An Antibody Fv Against a Plasmid Stabilization Protein

The surface this antibody covered was mostly helical, with a short strand along one edge, and it mixed hydrophobic side chains with charged ones. It belonged to a plasmid stabilization protein from Betaproteobacteria. Every structure here was computed, and each mutation's effect was inferred from a model's rating of the interface, not measured.

The target sequence: MSLFDVQILPDAEAEIGAIYLWYFERNPQAAIAFRDEALSSMDDLAESAGKWREDDDGTRRRLLRHFPYTVFYEVDQRTVIVLAVAHNRRAPGYWRGR

The starting Fv: VH: EVQLVESGGGLVQPGGSLRLSCATSGYISRFAWFHWMRQAPGKGLEWVAGIYVSTGSTSYADSVKGRFTISVDKSKNTLYLQMNSLRAEDTAVYYCARALGFEVLPEFLPFEVWGQGTLVTVSS VL: DIQMTQSPSSLSASVGDRVTITCRASQDISKFLNWYQQKPGKAPKLLIYYADVLQSGVPSRFSGSGSGTDYTLTISSLQPEDFATYYCQQTYSSPLTFGAGTKVEIK

Folding the sequences together gives this model.
């Protein structure tokens, strides 16, 4: 039994899709590897989401190991909500204006 | 690596009902399509139904609409196919398969993981 | 619905032969076409996706090609373990549909 249910906002899903397509056009194997790591990292939050410190605004993050992207999420009771998936060079918090 | 195991197949009379299960070897990914396919003895593959785990969005082949229901129980990490009003032509080995990915780009998602199948026989 | 016409329905070949299987869609499917191998009593196994991308762990003697409505699976030098039934599948639109299969038998 997992500790959390994991959900994703539509805009975050769209971000993952766009990153996937960018890789797919260049190297389908890299796109598959990105997909697998990103989705596995989000699903892993079902067990691990409550263990890590929050940023100032209650947002938490998980860096991908092999890709320059970060999963941003929040925890509401027993639900993890994935807010954004962004390149490491992008300023955090941009999703609040959307 | 995730493994899928189907169960619940058996012999049933026409008009009867049967529920198939597809258990995952661990946490069922929220970010995946799961599909049921079937294969009548000596025949080809036919897609039956699909569900996206996160949203519960479903789709069905015309041959089973109104009779079959695909569902997922996230707490049990199990996919189901409820089959009602069974007919002789529903006799087949039923496979579940997973296509890991997004609801918005399903066309990019091949069926990478398959279960071993479970036999359903509809006969008087 | 998109119909997938696969040919031939069966063929006989010897080890070492080059084998070609074709699949024609009833409309343009923009390379959203996968190939599966199935041996008797076993589940299908993904070989190729997006018409021409080889799945991890699949031998390089398998290749795919095509666009639009016409697609081809090629086995460059048939091996004993390649005697099986092969299916194409379109994922362009629901309902997802398979070809009727091509049985590759030993000559």
């Amino acid at each position: 039994m997992s500790l959390f249910d994991v959900q994703i906002l539509p805009d975050a899903e769209a971000e993952i899709g766009a990153i996937y397509l960018w890789y797919f056009e260049r190297n389908p194997q890299a796109a598959i590897a990105f997909r697998d790591e990103a989705l596995s990292s989000m699903d892993d939050l079902a067990e691990s989401a409550g263990k890590w410190r929050e940023d100032d605004d209650g947002t938490r993050r998980r860096l991908l190991r092999h890709f320059p992207y970060t999963v941003f999420y929040e925890v509401d009771q027993r639900t993890v909500i994935v807010l954004a998936v962004a390149h490491n060079r992008r300023a955090p918090g941009y999703w609040r204006g959307r | 690596e995730v493994q899928l195991v189907e169960s619940g197949g058996g012999l049933v009379q026409p008009g009867g009902s049967l529920r198939l299960s597809c258990a995952t070897s661990g946490y069922i990914s929220r970010f995946a399509w799961f599909h049921w396919m079937r294969q009548a003895p000596g025949k080809g593959l036919e897609w039956v139904a699909g569900i996206y785990v996160s949203t519960g969005s479903t789709s069905y082949a015309d041959s089973v609409k109104g009779r079959f229901t695909i569902s997922v129980d996230k707490s049990k990490n199990t996919l189901y196919l409820q089959m009602n009003s069974l007919r002789a032509e529903d006799t087949a080995v039923y496979y579940c398969a997973r296509a890991l990915g997004f609801e918005v780009l399903p066309e990019f998602l091949p069926f990478e993981v398959w279960g071993q199948g479970t036999l359903v026989t509809v006969s008087s | 619905d998109i119909q997938m016409t696969q040919s031939p329905s069966s063929l006989s070949a010897s080890v070492g032969d080059r084998v070609t299987i074709t699949c024609r869609a009833s409309q343009d499917i923009s390379k959203f076409l996968n190939w599966y191998q199935q041996k008797p009593g076993k589940a299908p196994k993904l070989l190729i996706y997006y018409a021409d991308v080889l799945q991890s762990g699949v031998p390089s003697r398998f290749s795919g090609s095509g666009s639009g409505t016409d697609y081809t699976l090629t086995i460059s030098s048939l091996q004993p373990e390649d005697f099986a039934t092969y299916y194409c599948q379109q994922t362009y639109s629901s309902p997802l549909t398979f070809g009727a299969g091509t049985k590759v038998e030993i000559k």

Numbering runs sequentially along each chain, not by an antibody scheme. Binder residues are marked VH or VL, and unmarked residues are the target's.

At the start, CDR-H1 lay around Asp43, with VH Phe31 against Val6, Ile8, Leu39 and Met42. CDR-H3 stretched across the helices, touching Ile16, Tyr20, Leu21 and Arg35, while VL Tyr49 and VL Tyr50 met Phe24. Each trial was compared with the template, meaning the best design up to that point.

Trial 1. VH S54Y replaced a CDR-H2 serine that had no stable contact with the target. The resulting binder was predicted to hold the target less well than the template. The tyrosine reached the strand, resting on Gln7 and hydrogen bonding to the Ile8 backbone. However, VH Arg30 and VH Phe31 lost contacts with Asp43, and VH Leu105 left Leu21. Those losses may have outweighed the gain, and the mutation was set aside.

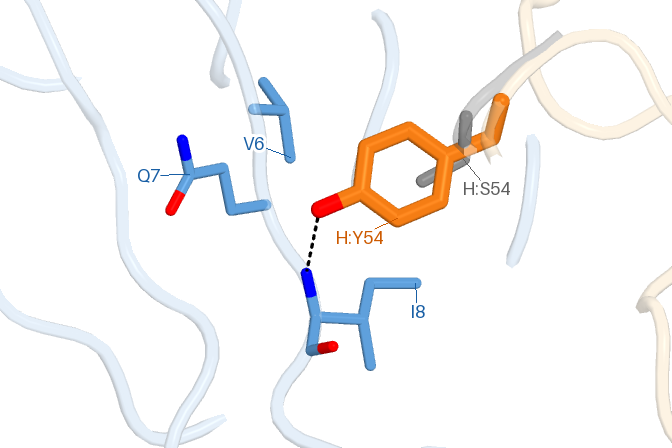
VH S54Y beside Val6, Gln7 and Ile8, with the old side chain gray, the new one orange and target residues blue. Dashes in these pictures mark polar contacts in a single prediction; a bond that most other predictions lack is treated as absent in the text.

Trial 2. VH A99N changed a CDR-H3 alanine with no lasting target contact. The variant's predicted engagement faded sharply, and the model could not place it with confidence. Perhaps a larger, polar side chain disturbed the base of the loop. The alanine stayed.

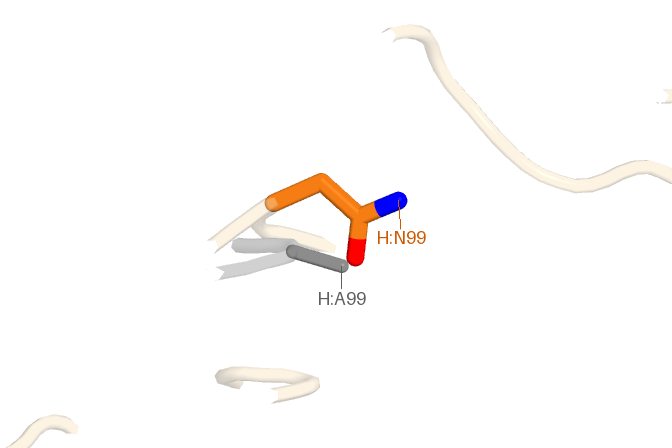
VH A99N, with no target residue close enough to draw.

Trial 3. VH G101S/F102I came with VL Y50T. The glycine had grazed Arg35 and Leu39, the phenylalanine had rested on Ile16, Tyr20 and Arg35, and the tyrosine had met Phe24. Introducing these brought a steep decline in predicted binding, with no reliable pose. Losing aromatic surface or the glycine's flexibility could explain it, but no mutation could be blamed individually. None was kept.

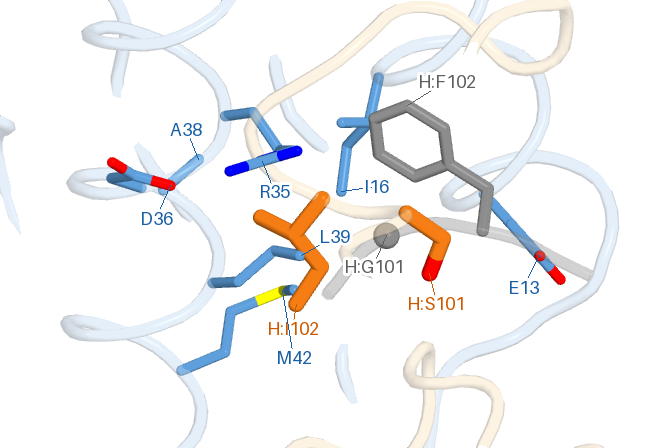
VH G101S/F102I laid onto the earlier design's pose, near Ile16, Arg35, Leu39 and Met42.

Trial 4. VH S54Y/P110Q came with VL D52S, in CDR-H2, CDR-H3 and CDR-L2 respectively. None of the old residues had touched the target consistently. Predicted binding went up, and this became the template. VH Tyr54 again met Gln7 and the Ile8 backbone, VH Gln110 brushed Tyr20, Ile32 and Arg35, and VL Ser52 stayed clear. VH Arg30 traded its Asp5 salt bridge for one with Asp43 and settled on Val6. VH Leu105 gained Tyr20, while VH Tyr27 left Ala46 and VH Phe31 left Val6. Since the tyrosine alone had fared worse, the gain presumably depended on one or both companions.

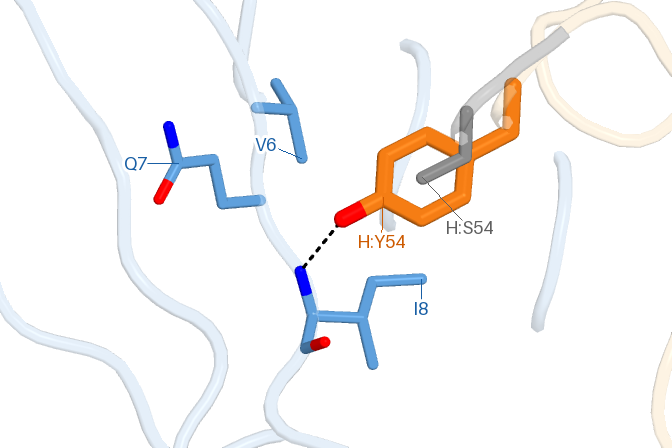
VH S54Y beside Val6, Gln7 and Ile8.

Trial 5. VL P95L replaced a CDR-L3 proline that made no regular contact. Predicted affinity came back higher, and the mutation joined the template. The leucine made no regular contact either, so any benefit was probably indirect, perhaps through the shape of the loop.

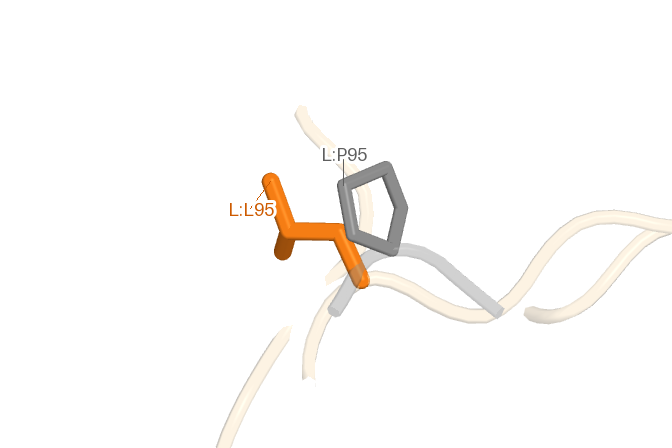
VL P95L, with no target residue within drawing range.

Trial 6. VH F111L exchanged a CDR-H3 phenylalanine that stood clear of the target. This binder was predicted to hold on about as well as the template. The leucine also stood clear, suggesting that a smaller hydrophobic residue could serve here. The template was unchanged.

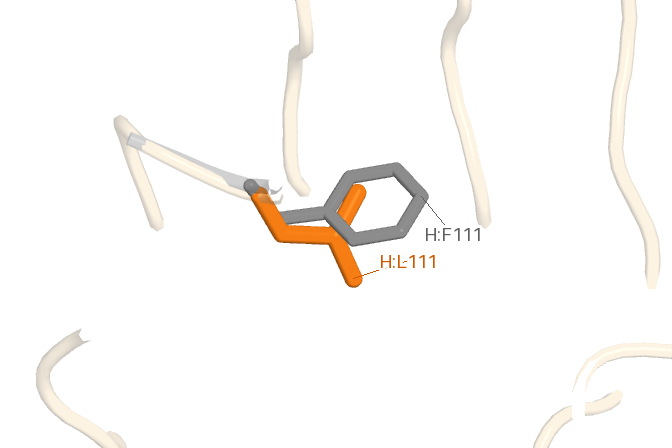
VH F111L, with no target residue near enough to show.

Trial 7. VL L54W enlarged a CDR-L2 leucine that only skimmed Gln29. Predicted engagement remained steady. Tryptophan merely skimmed the same residue, so its bulk apparently found little to press against, and it was not adopted.

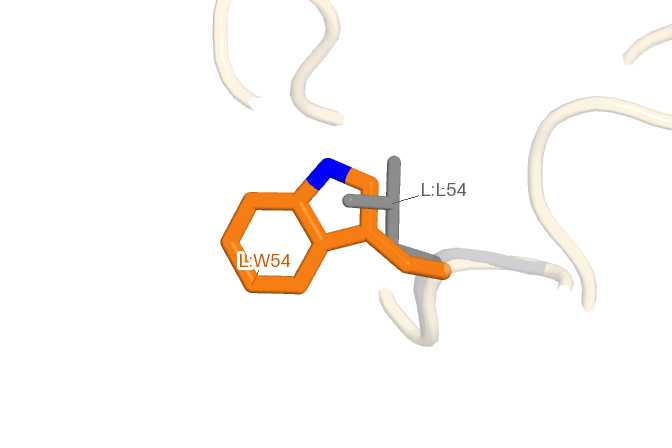
VL L54W, with no target residue close enough to draw.

Trial 8. VH F102H/F108W came with VL V53K. VH Phe102 had contacted Ile16, Tyr20, Arg35 and Leu39, VH Phe108 had covered Tyr20, Leu21 and Phe24, and VL Val53 had rested on Pro28. The result was a large drop in predicted binding, and no dependable pose emerged. A polar ring, a bulkier ring and a charge had all arrived on largely hydrophobic surfaces, and any of them might have been responsible. All were discarded.

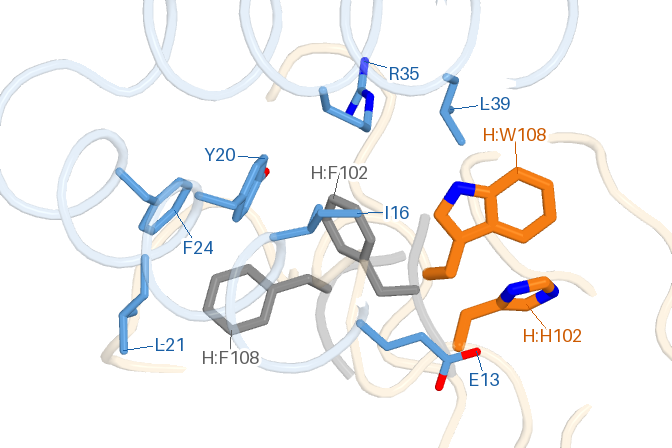
VH F102H/F108W among Ile16, Tyr20, Leu21, Phe24, Arg35 and Leu39.

Trial 9. VH V104S altered a CDR-H3 valine that leaned on Glu13. Predicted binding stayed put. Serine hydrogen bonded to Glu13 instead, while VH Phe102 lost Leu39. The polar contact seemed to roughly offset the lost packing, and the template kept its valine.

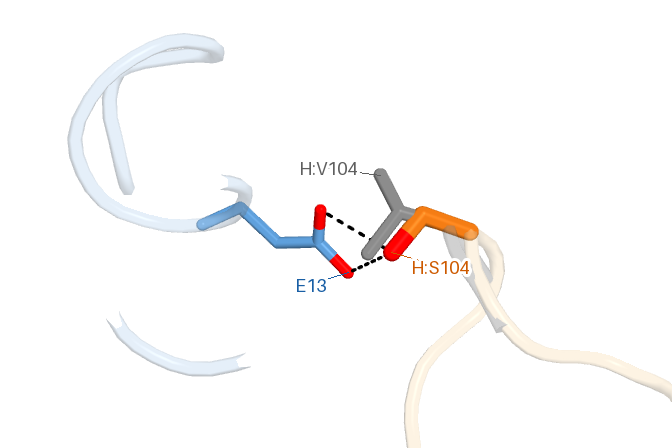
VH V104S next to Glu13.

Trial 10. VH L100V shortened a CDR-H3 leucine that lay against Arg35 and made a backbone hydrogen bond to it. Predicted affinity came back far lower. Valine preserved both interactions, but VH Glu103 came close to the similarly charged Glu13, and VL Tyr49 lost Ile32. These shifts hardly explained so large a fall, though branching next to the backbone may have strained the loop. Leucine was retained.

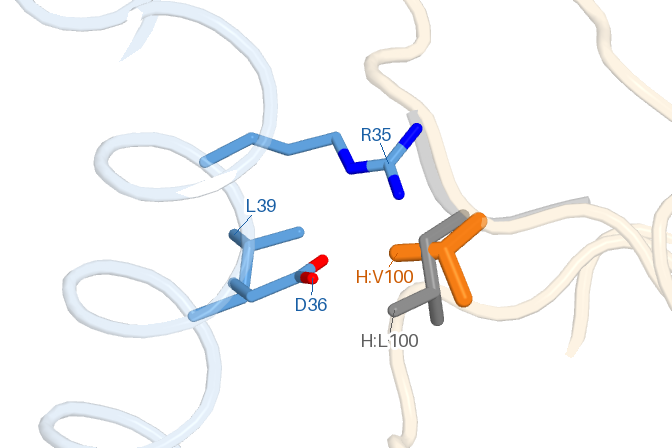
VH L100V near Arg35, Asp36 and Leu39.

Trial 11. VH P106R replaced a CDR-H3 proline with no persistent target contact. The binder carrying it was predicted to grip better, and it became the template. The arginine had no persistent contact itself, but its neighbors shifted. VH Phe102 left Tyr20 for Ile8 and Ala38, VH Leu100 moved its packing from Arg35 to Leu39, and VH Tyr54 came off Gln7. Removing the proline may have let the loop seat its hydrophobic residues more snugly.

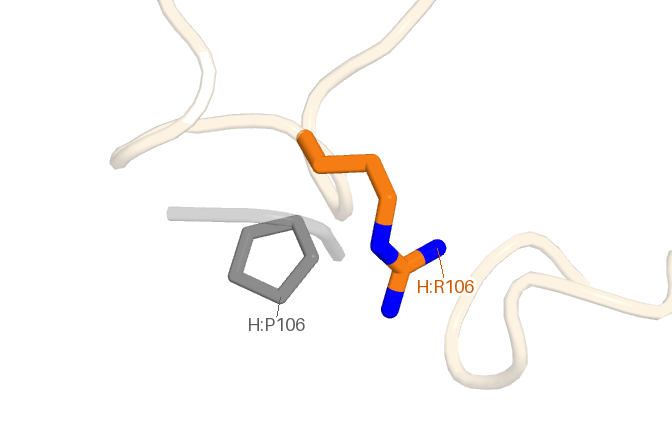
VH P106R, with no target residue within drawing range.

Trial 12. VL S94D put a negative charge in place of a CDR-L3 serine that did not engage the target. It brought no real shift in predicted binding. The aspartate found no target partner, which probably explained the indifference, and it was left out.

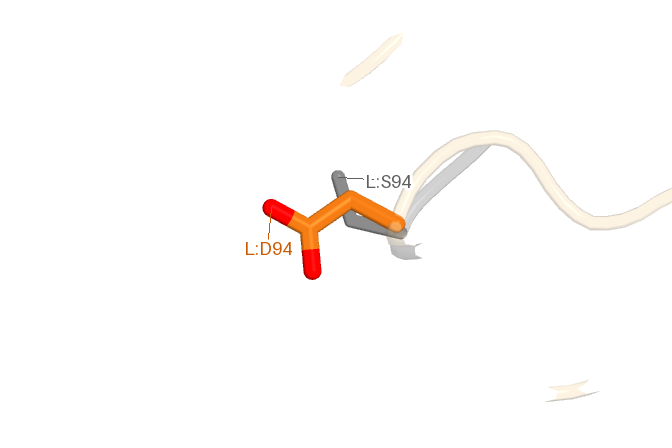
VL S94D, with no target residue near enough to show.

Trial 13. VH F111L was tried on the current template, where the phenylalanine still had no steady contact. Predicted binding held level. As before, leucine stayed away from the target and seemed an adequate substitute, but it was not carried forward.

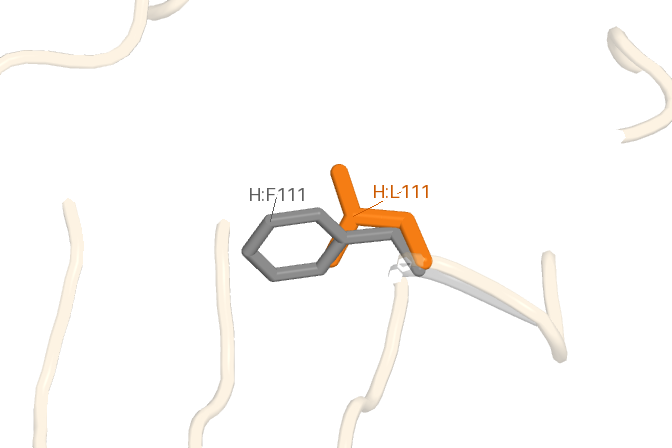
VH F111L, with no target residue close enough to draw.

Trial 14. VL V53I lengthened the CDR-L2 valine resting on Pro28. Predicted affinity came back flat. Isoleucine kept Pro28 and reached Phe24, but VL Tyr49 lost Phe24, so one contact apparently just replaced another. The valine stayed.

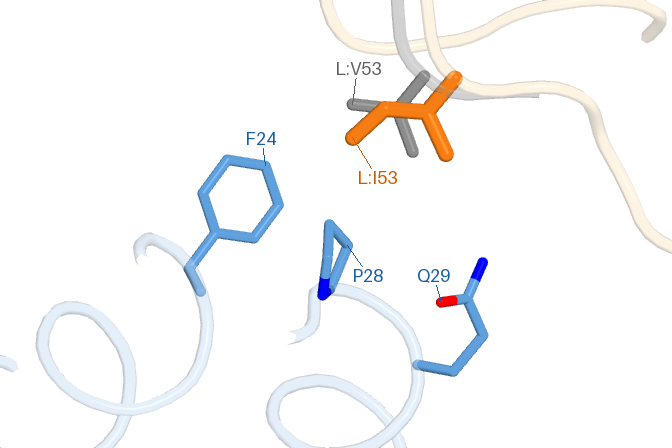
VL V53I beside Phe24, Pro28 and Gln29.

Trial 15. VH F108L removed the CDR-H3 ring covering Tyr20, Leu21 and Phe24. This binder was predicted to hold less well than the template. Leucine kept Tyr20 and Phe24 but missed Leu21. VH Leu105 picked up Leu21, VH Phe102 gained Glu13 and VL Val53 gained Phe24, evidently without making up the difference. A flat ring probably suited this aromatic patch better, and the phenylalanine was kept.

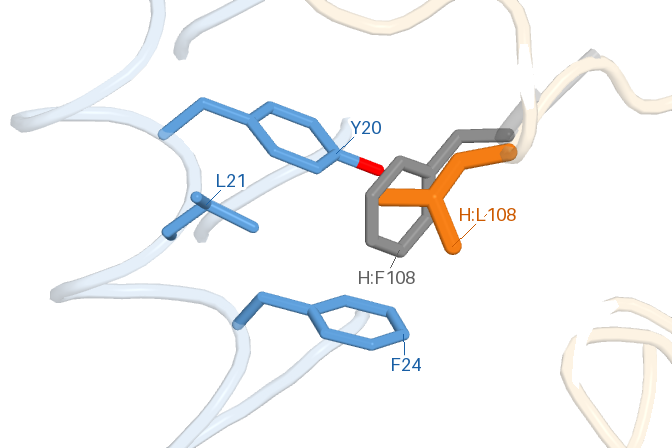
VH F108L against Tyr20, Leu21 and Phe24.

The best design overall was the template from trial 11, carrying VH S54Y/P106R/P110Q and VL D52S/P95L. It was predicted to bind far better than the start, with a confidently modelled interface.

Its sequence: VH: EVQLVESGGGLVQPGGSLRLSCATSGYISRFAWFHWMRQAPGKGLEWVAGIYVYTGSTSYADSVKGRFTISVDKSKNTLYLQMNSLRAEDTAVYYCARALGFEVLREFLQFEVWGQGTLVTVSS VL: DIQMTQSPSSLSASVGDRVTITCRASQDISKFLNWYQQKPGKAPKLLIYYASVLQSGVPSRFSGSGSGTDYTLTISSLQPEDFATYYCQQTYSSLLTFGAGTKVEIK

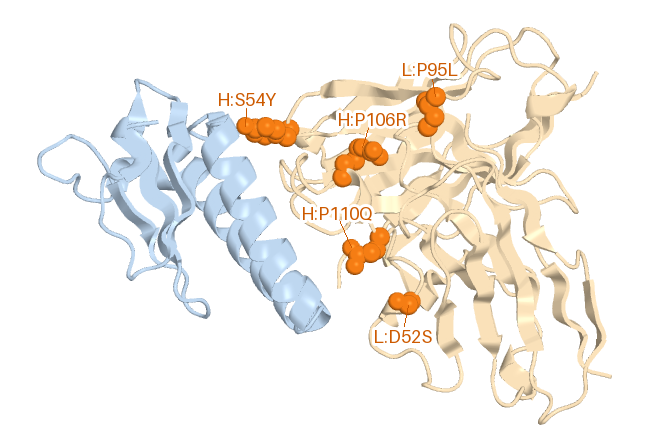
The final complex, with the target pale blue, the binder pale orange and side chains that differ from the start as orange spheres.

So what did this target want? The predictions favored hydrophobic side chains on two patches. VH Phe31, VH Leu100 and VH Phe102 shared the one around Ile8, Leu39 and Met42. VH Phe108, VH Leu105, VL Tyr49 and VL Tyr50 covered the one around Tyr20 and Phe24, with a medium hydrophobic residue at VL 53 on Pro28. Single mutations supported leucine over valine at VH 100 and phenylalanine over leucine at VH 108. VH Phe102 and VL Tyr50 were changed only in groups, so their case was less certain.

Polar partners lined the edges: VH Ser29 and VH Arg30 at Asp43, VH Gln110 at Arg35, and VH Tyr54 along the strand backbone, although that tyrosine was favored only in company. The predictions also preferred arginine at VH 106 and leucine at VL 95 to the original prolines, even without direct contact. They argued against asparagine at VH 99, against shrinking VH Leu100 or VH Phe108, and against replacing several hydrophobic contact residues at once.